The target is a DUF1364 domain-containing protein.

Target sequence: MIKSVKIRESARNEACSLRVHPQCQDGETVVFCHLQSNYRGMGFKSPDLFGVYGCNWCHSWLDSGKVDMHDQMRALQETQMKLYEKELIQVK

Starting minibinder: MEIEFEGYKIEVPDDDDEVAAGVAGIAFILLQKLFKSHGDNPEEFEEKFKKYMAEMQEFADRVEKALEEEKKKKQ

A model of the two together, with the target as the first chain:
Amino acid sequence: MIKSVKIRESARNEACSLRVHPQCQDGETVVFCHLQSNYRGMGFKSPDLFGVYGCNWCHSWLDSGKVDMHDQMRALQETQMKLYEKELIQVK
Amino acid sequence: MEIEFEGYKIEVPDDDDEVAAGVAGIAFILLQKLFKSHGDNPEEFEEKFKKYMAEMQEFADRVEKALEEEKKKKQ
């Protein structure tokens, strides 16, 4: 499994990228939330590639299937841009 | 050992953080290309995103296997 503690911990005190729940909040409850895979059972287990910054409220909706794919894609792009800005990913 | 994906090459050292950063970098590049290439059809865009995730997961598995092989060589 490809994973990185540095990437997961980068969510500390960041803005929530999901921004779908009415009680959405930045900062203290924001964690690195893994997106659901539609190809489970194929042996691919690299959740740190598909994580988004999400507060506890938005995270609960993500895990409940209440976040549509468009919002997931937007959040993924925003999170990856932050990782790039923090120099936690390498672009060759 | 090098692994190639979509014209990008990644060297697979036995350093987990370096490997993760490199794979995430490829994921970043390809996601940007996906956003630039999407059309007006929401279902087509969603299908391309699912395909992107599947292909990146397959690539990550190849890299993980190569990382395990490199660690065996250096023990």

Every structure and binding outcome here is a computed prediction, and none has been measured.

Problem: Would ordering A27V with D61I give a better predicted binder than the starting design?

Solution: No, a worse one. In binder helix 1, Ala27 grazes the target's Gln80, whereas Val27 reaches its Phe50. In helix 2, Asp61 rests against target Phe44, but Ile61 finds no steady partner. Either mutation could be responsible, and neither is kept.

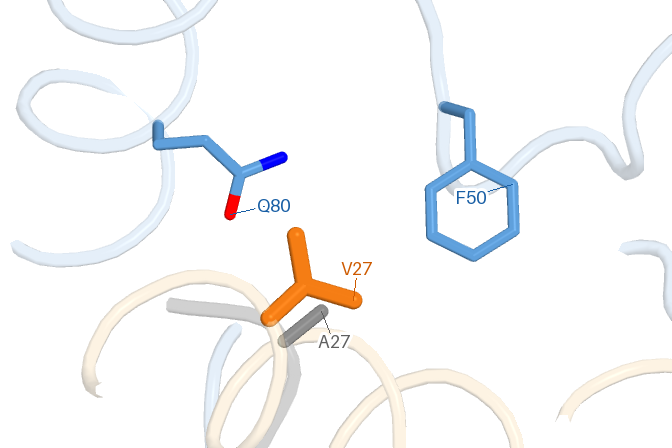
A27V near target Phe50 and Gln80, with the old side chain gray, the new one orange and target residues blue. Only one of the repeated predictions is pictured each time, with dashes for its possible hydrogen bonds; only those that persist from model to model count as bonds in the text.

Problem: What is the likely effect of Y52R?

Solution: Likely no real change. Tyr52 in binder helix 2 lies against target Phe50, while arginine makes no lasting contact. That aromatic pairing seems dispensable, though the starting design stays.

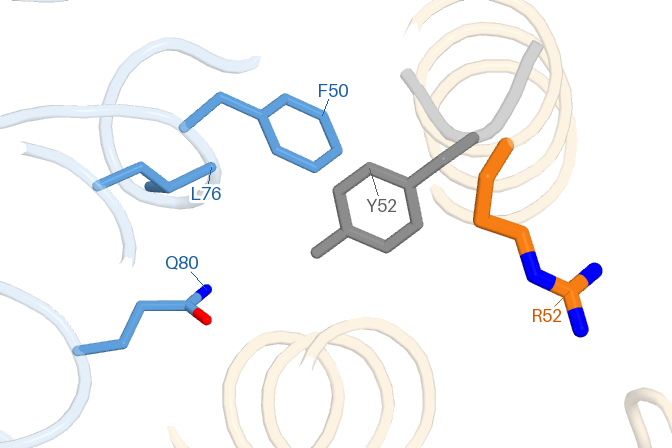
Y52R near target Phe50, Leu76 and Gln80.

Problem: What is the expected outcome of F35L?

Solution: Probably unchanged binding. In binder helix 1, leucine meets target Met73 and Gln77 just as Phe35 does, suggesting that a smaller hydrophobic side chain suffices. The mutation is set aside.

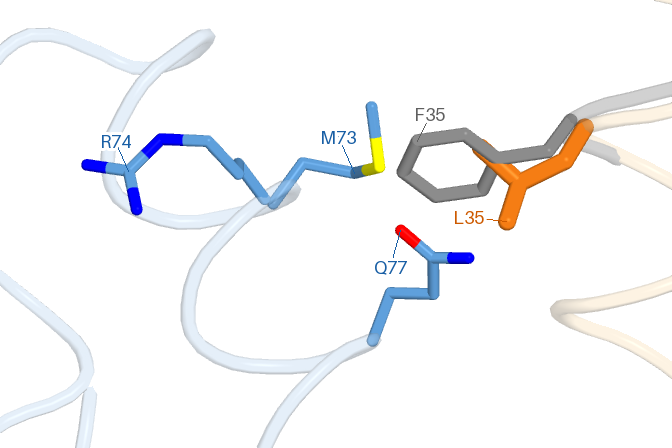
F35L beside target Met73 and Gln77.

Problem: How does K50L change predicted binding?

Solution: It leaves binding about as is, and is not kept. Lys50 in binder helix 2 touches target Met69, and so does leucine. Lysine's hydrocarbon stem may already supply what this contact needs.

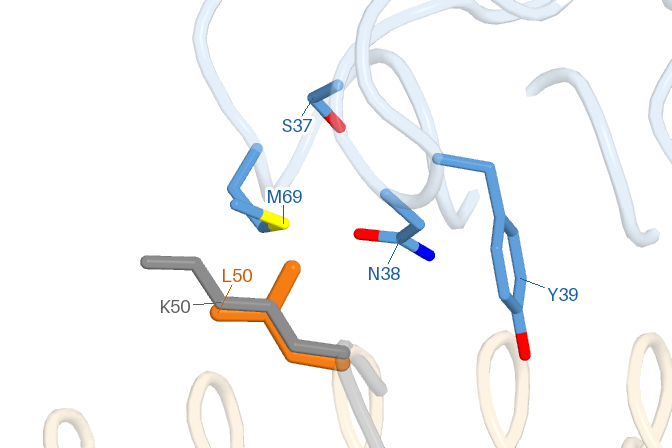
K50L near target Tyr39 and Met69.

Problem: Is the binder improved by Q57E?

Solution: It appears so, in the prediction. Gln57 in binder helix 2 only brushes target Tyr39, Phe44 and Phe50. Glutamate settles against the target's Phe44 and Lys45 and hydrogen-bonds to the backbone of its Lys45 and Ser46. A carboxylate is a good acceptor for a loop's backbone NH groups, which may explain the gain. Binder Met53 also reaches target Phe44, and binder Asp17 forms a salt bridge with target Lys6. This becomes the best design so far.

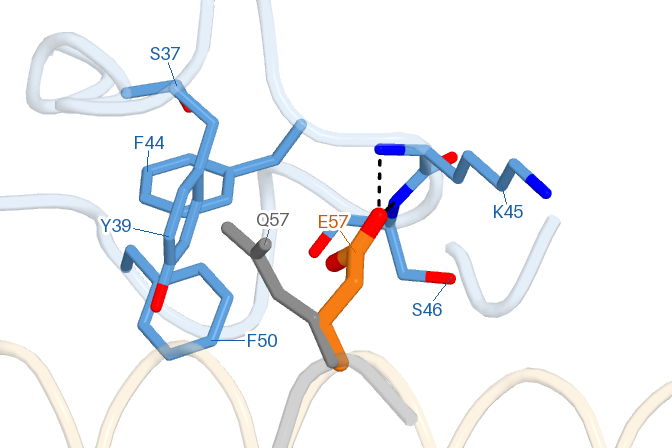
Q57E beside target Phe44, Lys45 and Ser46.

Problem: Is my colleague right that I29V should bind more poorly than the best design so far?

Solution: No, predicted binding is comparable. Both isoleucine and the shorter valine reach target Val91 from binder helix 1, so the extra carbon seems unimportant. Ile29 stays.

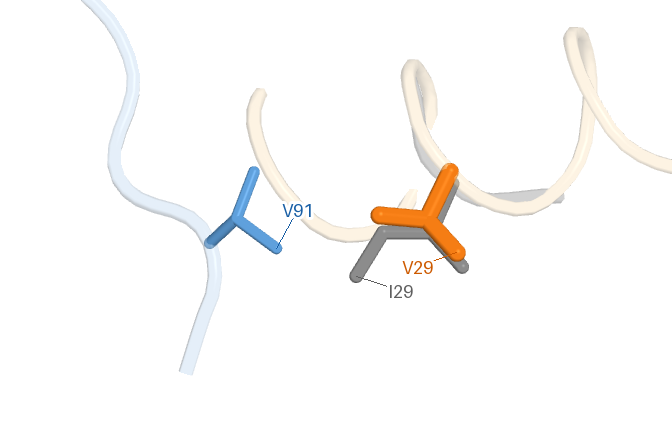
I29V beside target Val91.

Problem: Would ordering M56E give a better predicted binder?

Solution: No, a far worse one, so it is dropped. Met56 in binder helix 2 nestles against target Phe50. The variant cannot be placed reliably on the target, so its contacts are unknown. Burying a charge beside an aromatic ring is a plausible cause.

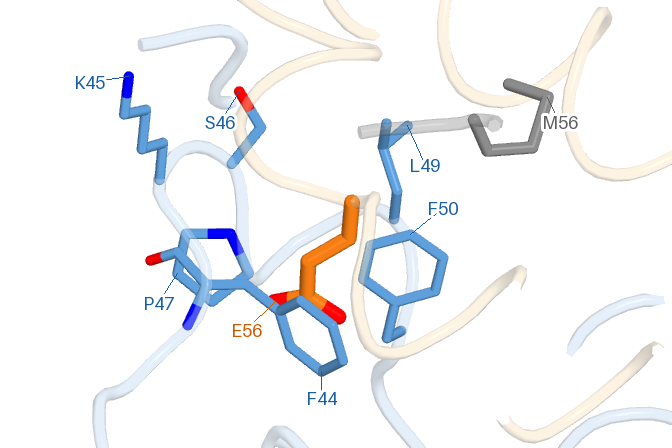
M56E laid onto the earlier design's pose, near target Leu49 and Phe50.

Problem: What is the likely effect of A21T?

Solution: Likely no real change. Like Ala21 in binder helix 1, threonine touches target Ile89 and Gln90 and makes a backbone-to-backbone hydrogen bond with Gln90. The salt bridge from binder Asp17 to target Lys6 disappears at no apparent cost. Alanine stays.

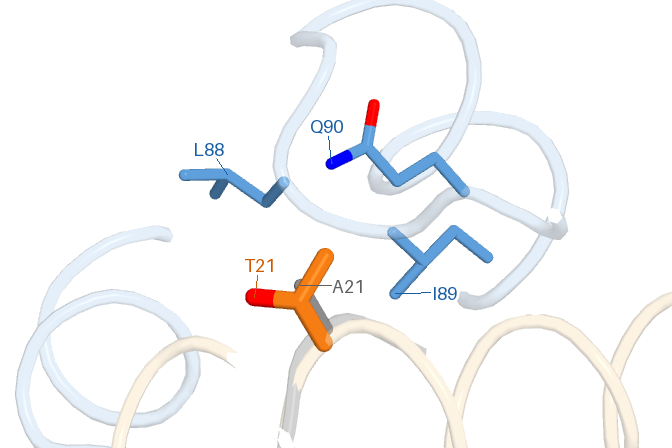
A21T beside target Ile89 and Gln90.

Problem: What is the expected outcome of A54K?

Solution: Probably unchanged binding. Neither alanine nor lysine holds a steady target contact from this spot in binder helix 2, so the added charge seems to have little to act on. It is not adopted.

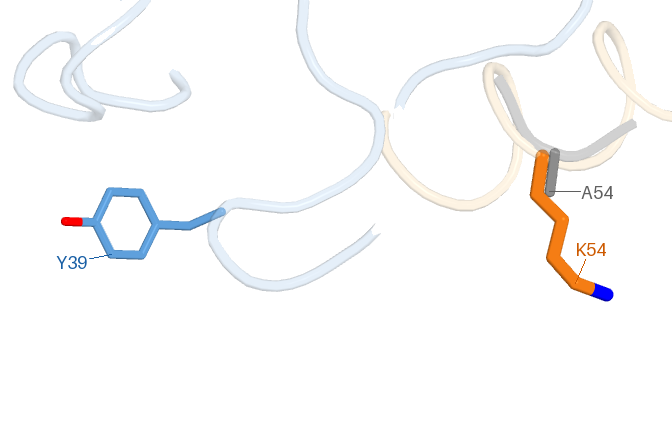
A54K near target Tyr39.

Problem: How does E64D change predicted binding?

Solution: It leaves binding much as is. Glu64 in binder helix 2 touches target Met1 and hydrogen-bonds to its backbone. Aspartate does both and also meets target Ile2. Either acid seems to serve, and Glu64 stays.

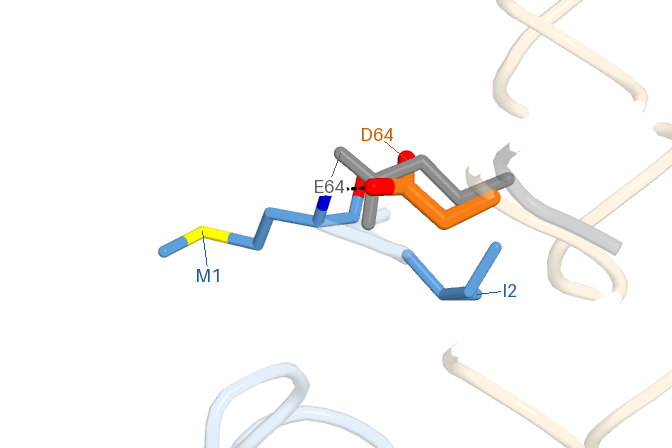
E64D beside target Met1 and Ile2.

Problem: Is the binder improved by I10A?

Solution: It appears so, by a large predicted margin. Ile10 in binder strand 2 has no steady target contact, and alanine merely skims target Gln90. However, the neighboring binder Glu11 gains a backbone hydrogen bond to Gln90, and binder Ala60 meets target Ile2, while binder Asp17 leaves target Lys6. Removing bulk may let the strand settle closer to the target. This is now the best design so far, carrying Q57E and I10A.

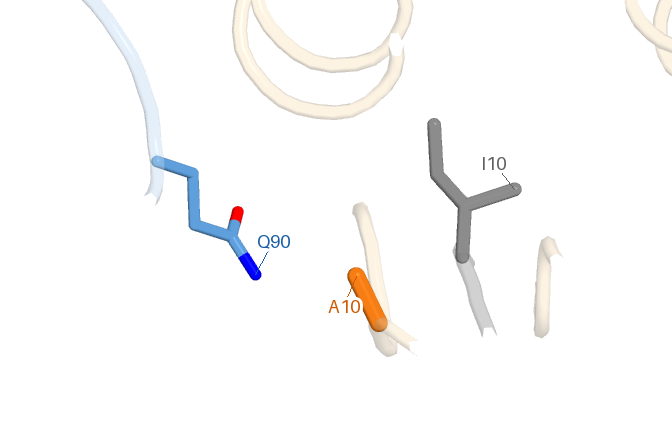
I10A near target Gln90.

Problem: Is my colleague right that K9E with F28Y should bind more poorly than the best design so far?

Solution: Yes, predicted binding is far weaker. Lys9 in binder strand 2 has no steady partner, and glutamate only grazes target Lys92. In binder helix 1, tyrosine keeps Phe28's contacts with target Gln80, Met81, Tyr84, Ile89 and Val91, but binder Glu11 loses its bond to target Gln90. This round cannot separate the two mutations, and both are dropped.

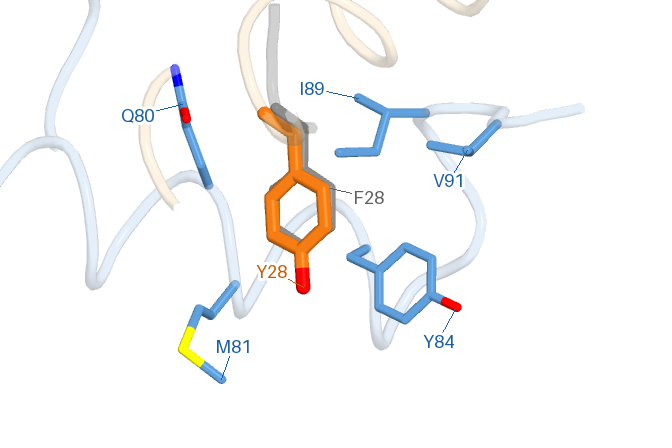
F28Y among target Gln80, Met81, Tyr84, Ile89 and Val91.

Problem: Would ordering A21Q give a better predicted binder?

Solution: No, a far worse one. Glutamine keeps binder Ala21's backbone bond to target Gln90 but trades target Ile89 for Leu88 and Gln90. Binder Asp17 and Glu18 gain hydrogen bonds, yet the one from binder Glu11 to target Gln90 goes. Since threonine was tolerated earlier, glutamine may be too long for this spot. Ala21 stays.

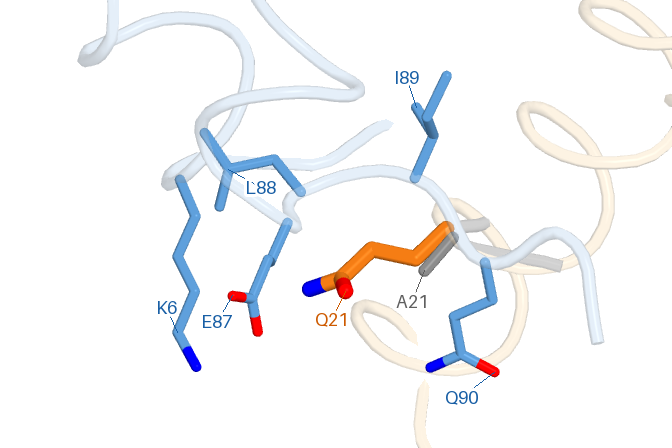
A21Q beside target Leu88, Ile89 and Gln90.

Problem: What is the likely effect of F28Y alone?

Solution: Likely a large loss in binding, so this mutation could by itself account for the earlier pair's result. The ring keeps the same target neighbors, but binder Glu11 again loses target Gln90, binder Leu31 loses Gln80, and binder Ala60 loses Ile2. The added hydroxyl may fit poorly in this largely hydrophobic pocket and shift the binder. Phe28 stays.

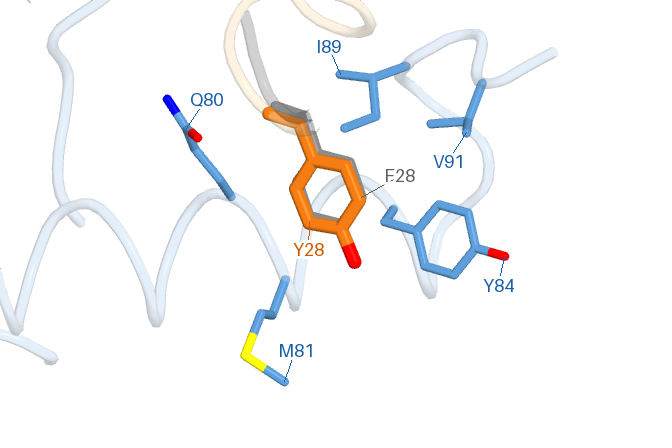
F28Y among target Gln80, Met81, Tyr84, Ile89 and Val91.

Problem: What is the expected outcome of K9E with D17E?

Solution: Probably diminished binding. Binder position 9 has no steady contact either way. Asp17 in binder helix 1 only brushes target Lys3 and Ser4, whereas the longer glutamate lies against Ser4 and Lys6, hydrogen-bonding to Ser4 and the backbone of Val5 and Lys6. Binder Ala60 loses target Ile2, but the contacts do not clearly explain the decline. The pair is dropped.

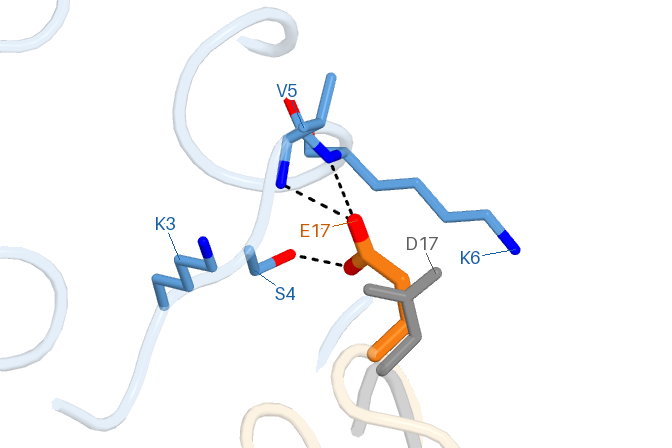
D17E beside target Ser4, Val5 and Lys6.

Problem: How does D17E with A24I change predicted binding?

Solution: It boosts binding. Binder Glu17 makes the same bonds as in the previous round. Further along helix 1, Ala24 touches only target Ile89, while isoleucine spans Ile89 and Leu49, plausibly filling a hydrophobic gap. Binder Val23 also gains target Ile2, and binder Ala60 gains Leu49. Neither mutation is tested alone, so the credit belongs to the pair, though the contrast suggests that K9E hurts, A24I helps, or both. D17E and A24I join the best design so far.

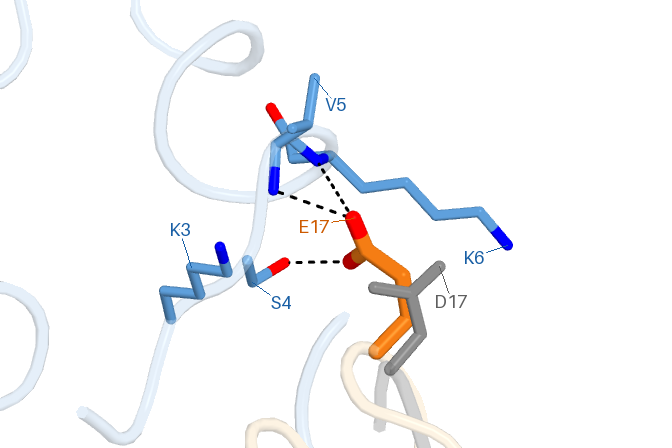
D17E beside target Ser4, Val5 and Lys6.

Problem: Is the binder improved by F28L?

Solution: It appears not, as predicted binding worsens. Leucine in binder helix 1 keeps target Gln80, Met81 and Ile89 but no longer reaches Tyr84 or Val91. Leucine seems to underfill the pocket and tyrosine to be too polar or long, so Phe28 stays.

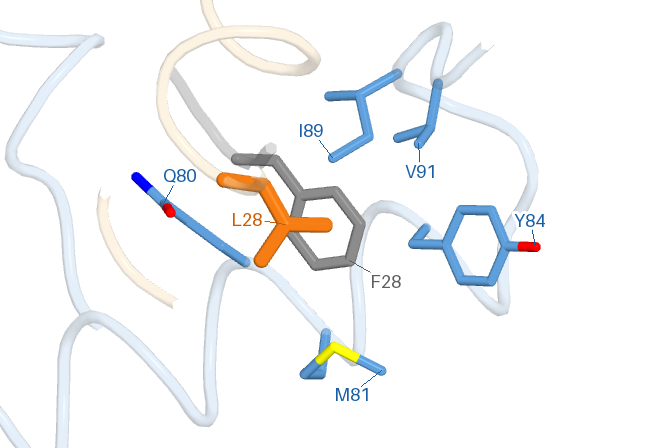
F28L among target Gln80, Met81, Tyr84, Ile89 and Val91.

Problem: Is my colleague right that K9R should bind more poorly than the best design so far?

Solution: No, predicted binding is comparable. Neither side chain steadily touches the target from binder strand 2, and the swap preserves the positive charge. Lys9 stays.

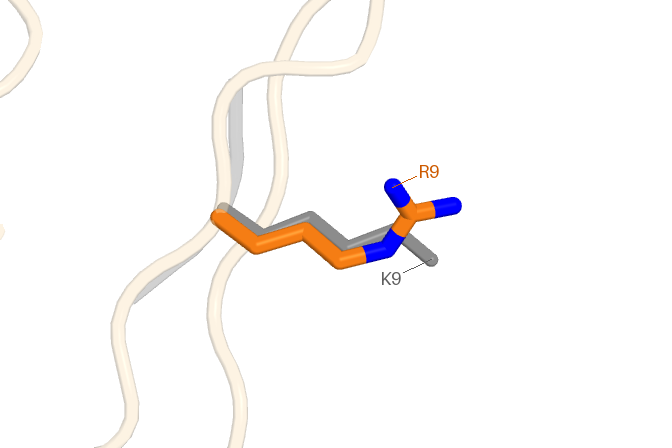
K9R, with no target residue close enough to be drawn.

Problem: Would ordering V12Y give a better predicted binder?

Solution: No, a far worse one, and it is dropped. Val12 in binder strand 2 skims target Gln90, while tyrosine has no steady target contact. Binder Val23 and Ala60 both lose target Leu49, so the bulky ring may disturb the binder's own packing.

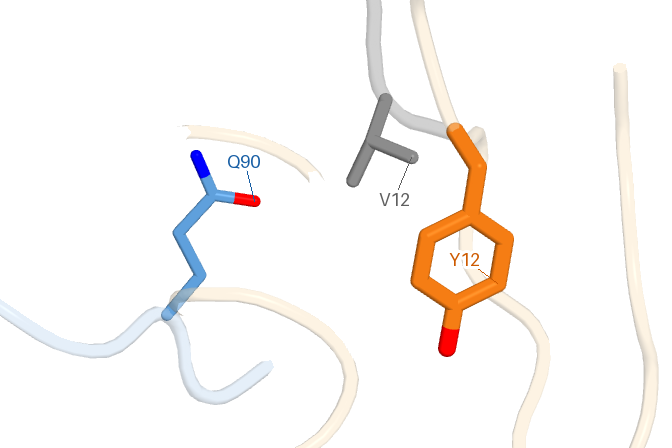
V12Y near target Gln90.

The best design overall carries I10A, D17E, A24I and Q57E. It is predicted to bind far better than the starting design, with a confidently modelled interface.

Final sequence: MEIEFEGYKAEVPDDDEEVAAGVIGIAFILLQKLFKSHGDNPEEFEEKFKKYMAEMEEFADRVEKALEEEKKKKQ

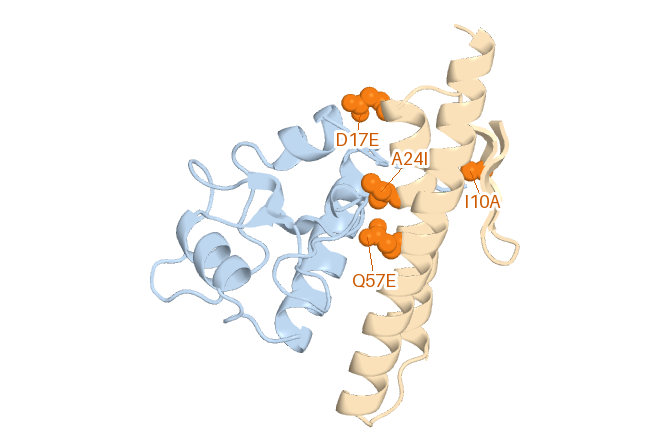
The final complex, with the target pale blue, the binder pale orange and the side chains that differ from the start as orange spheres.

The predictions favor a hydrophobic center. Binder position 28 wants phenylalanine in the pocket around target Met81, Tyr84, Ile89 and Val91, and position 56 favors methionine over a charge against target Phe50. Isoleucine at binder position 24, favored together with Glu17, spans target Leu49 and Ile89. Binder Leu31, Phe35, Phe45 and Phe49 cover the target helix around Met73, Leu76 and Gln77, with leucine also acceptable at 35.

Around that center, the predictions favor acidic side chains that reach the target's backbone: binder Glu57 at target Lys45 and Ser46, Glu17 at Val5 and Lys6, and either acid at binder position 64 near Met1. Small residues at binder positions 10 and 21 appear to suit the backbone bonds from Glu11 and Ala21 to target Gln90.

The changes to avoid, on these predictions, are tyrosine or leucine at binder position 28, glutamate at 56, glutamine at 21 and tyrosine at 12. Glutamate at 9 and the pairing of Val27 with Ile61 are also suspect, though their individual effects remain unresolved.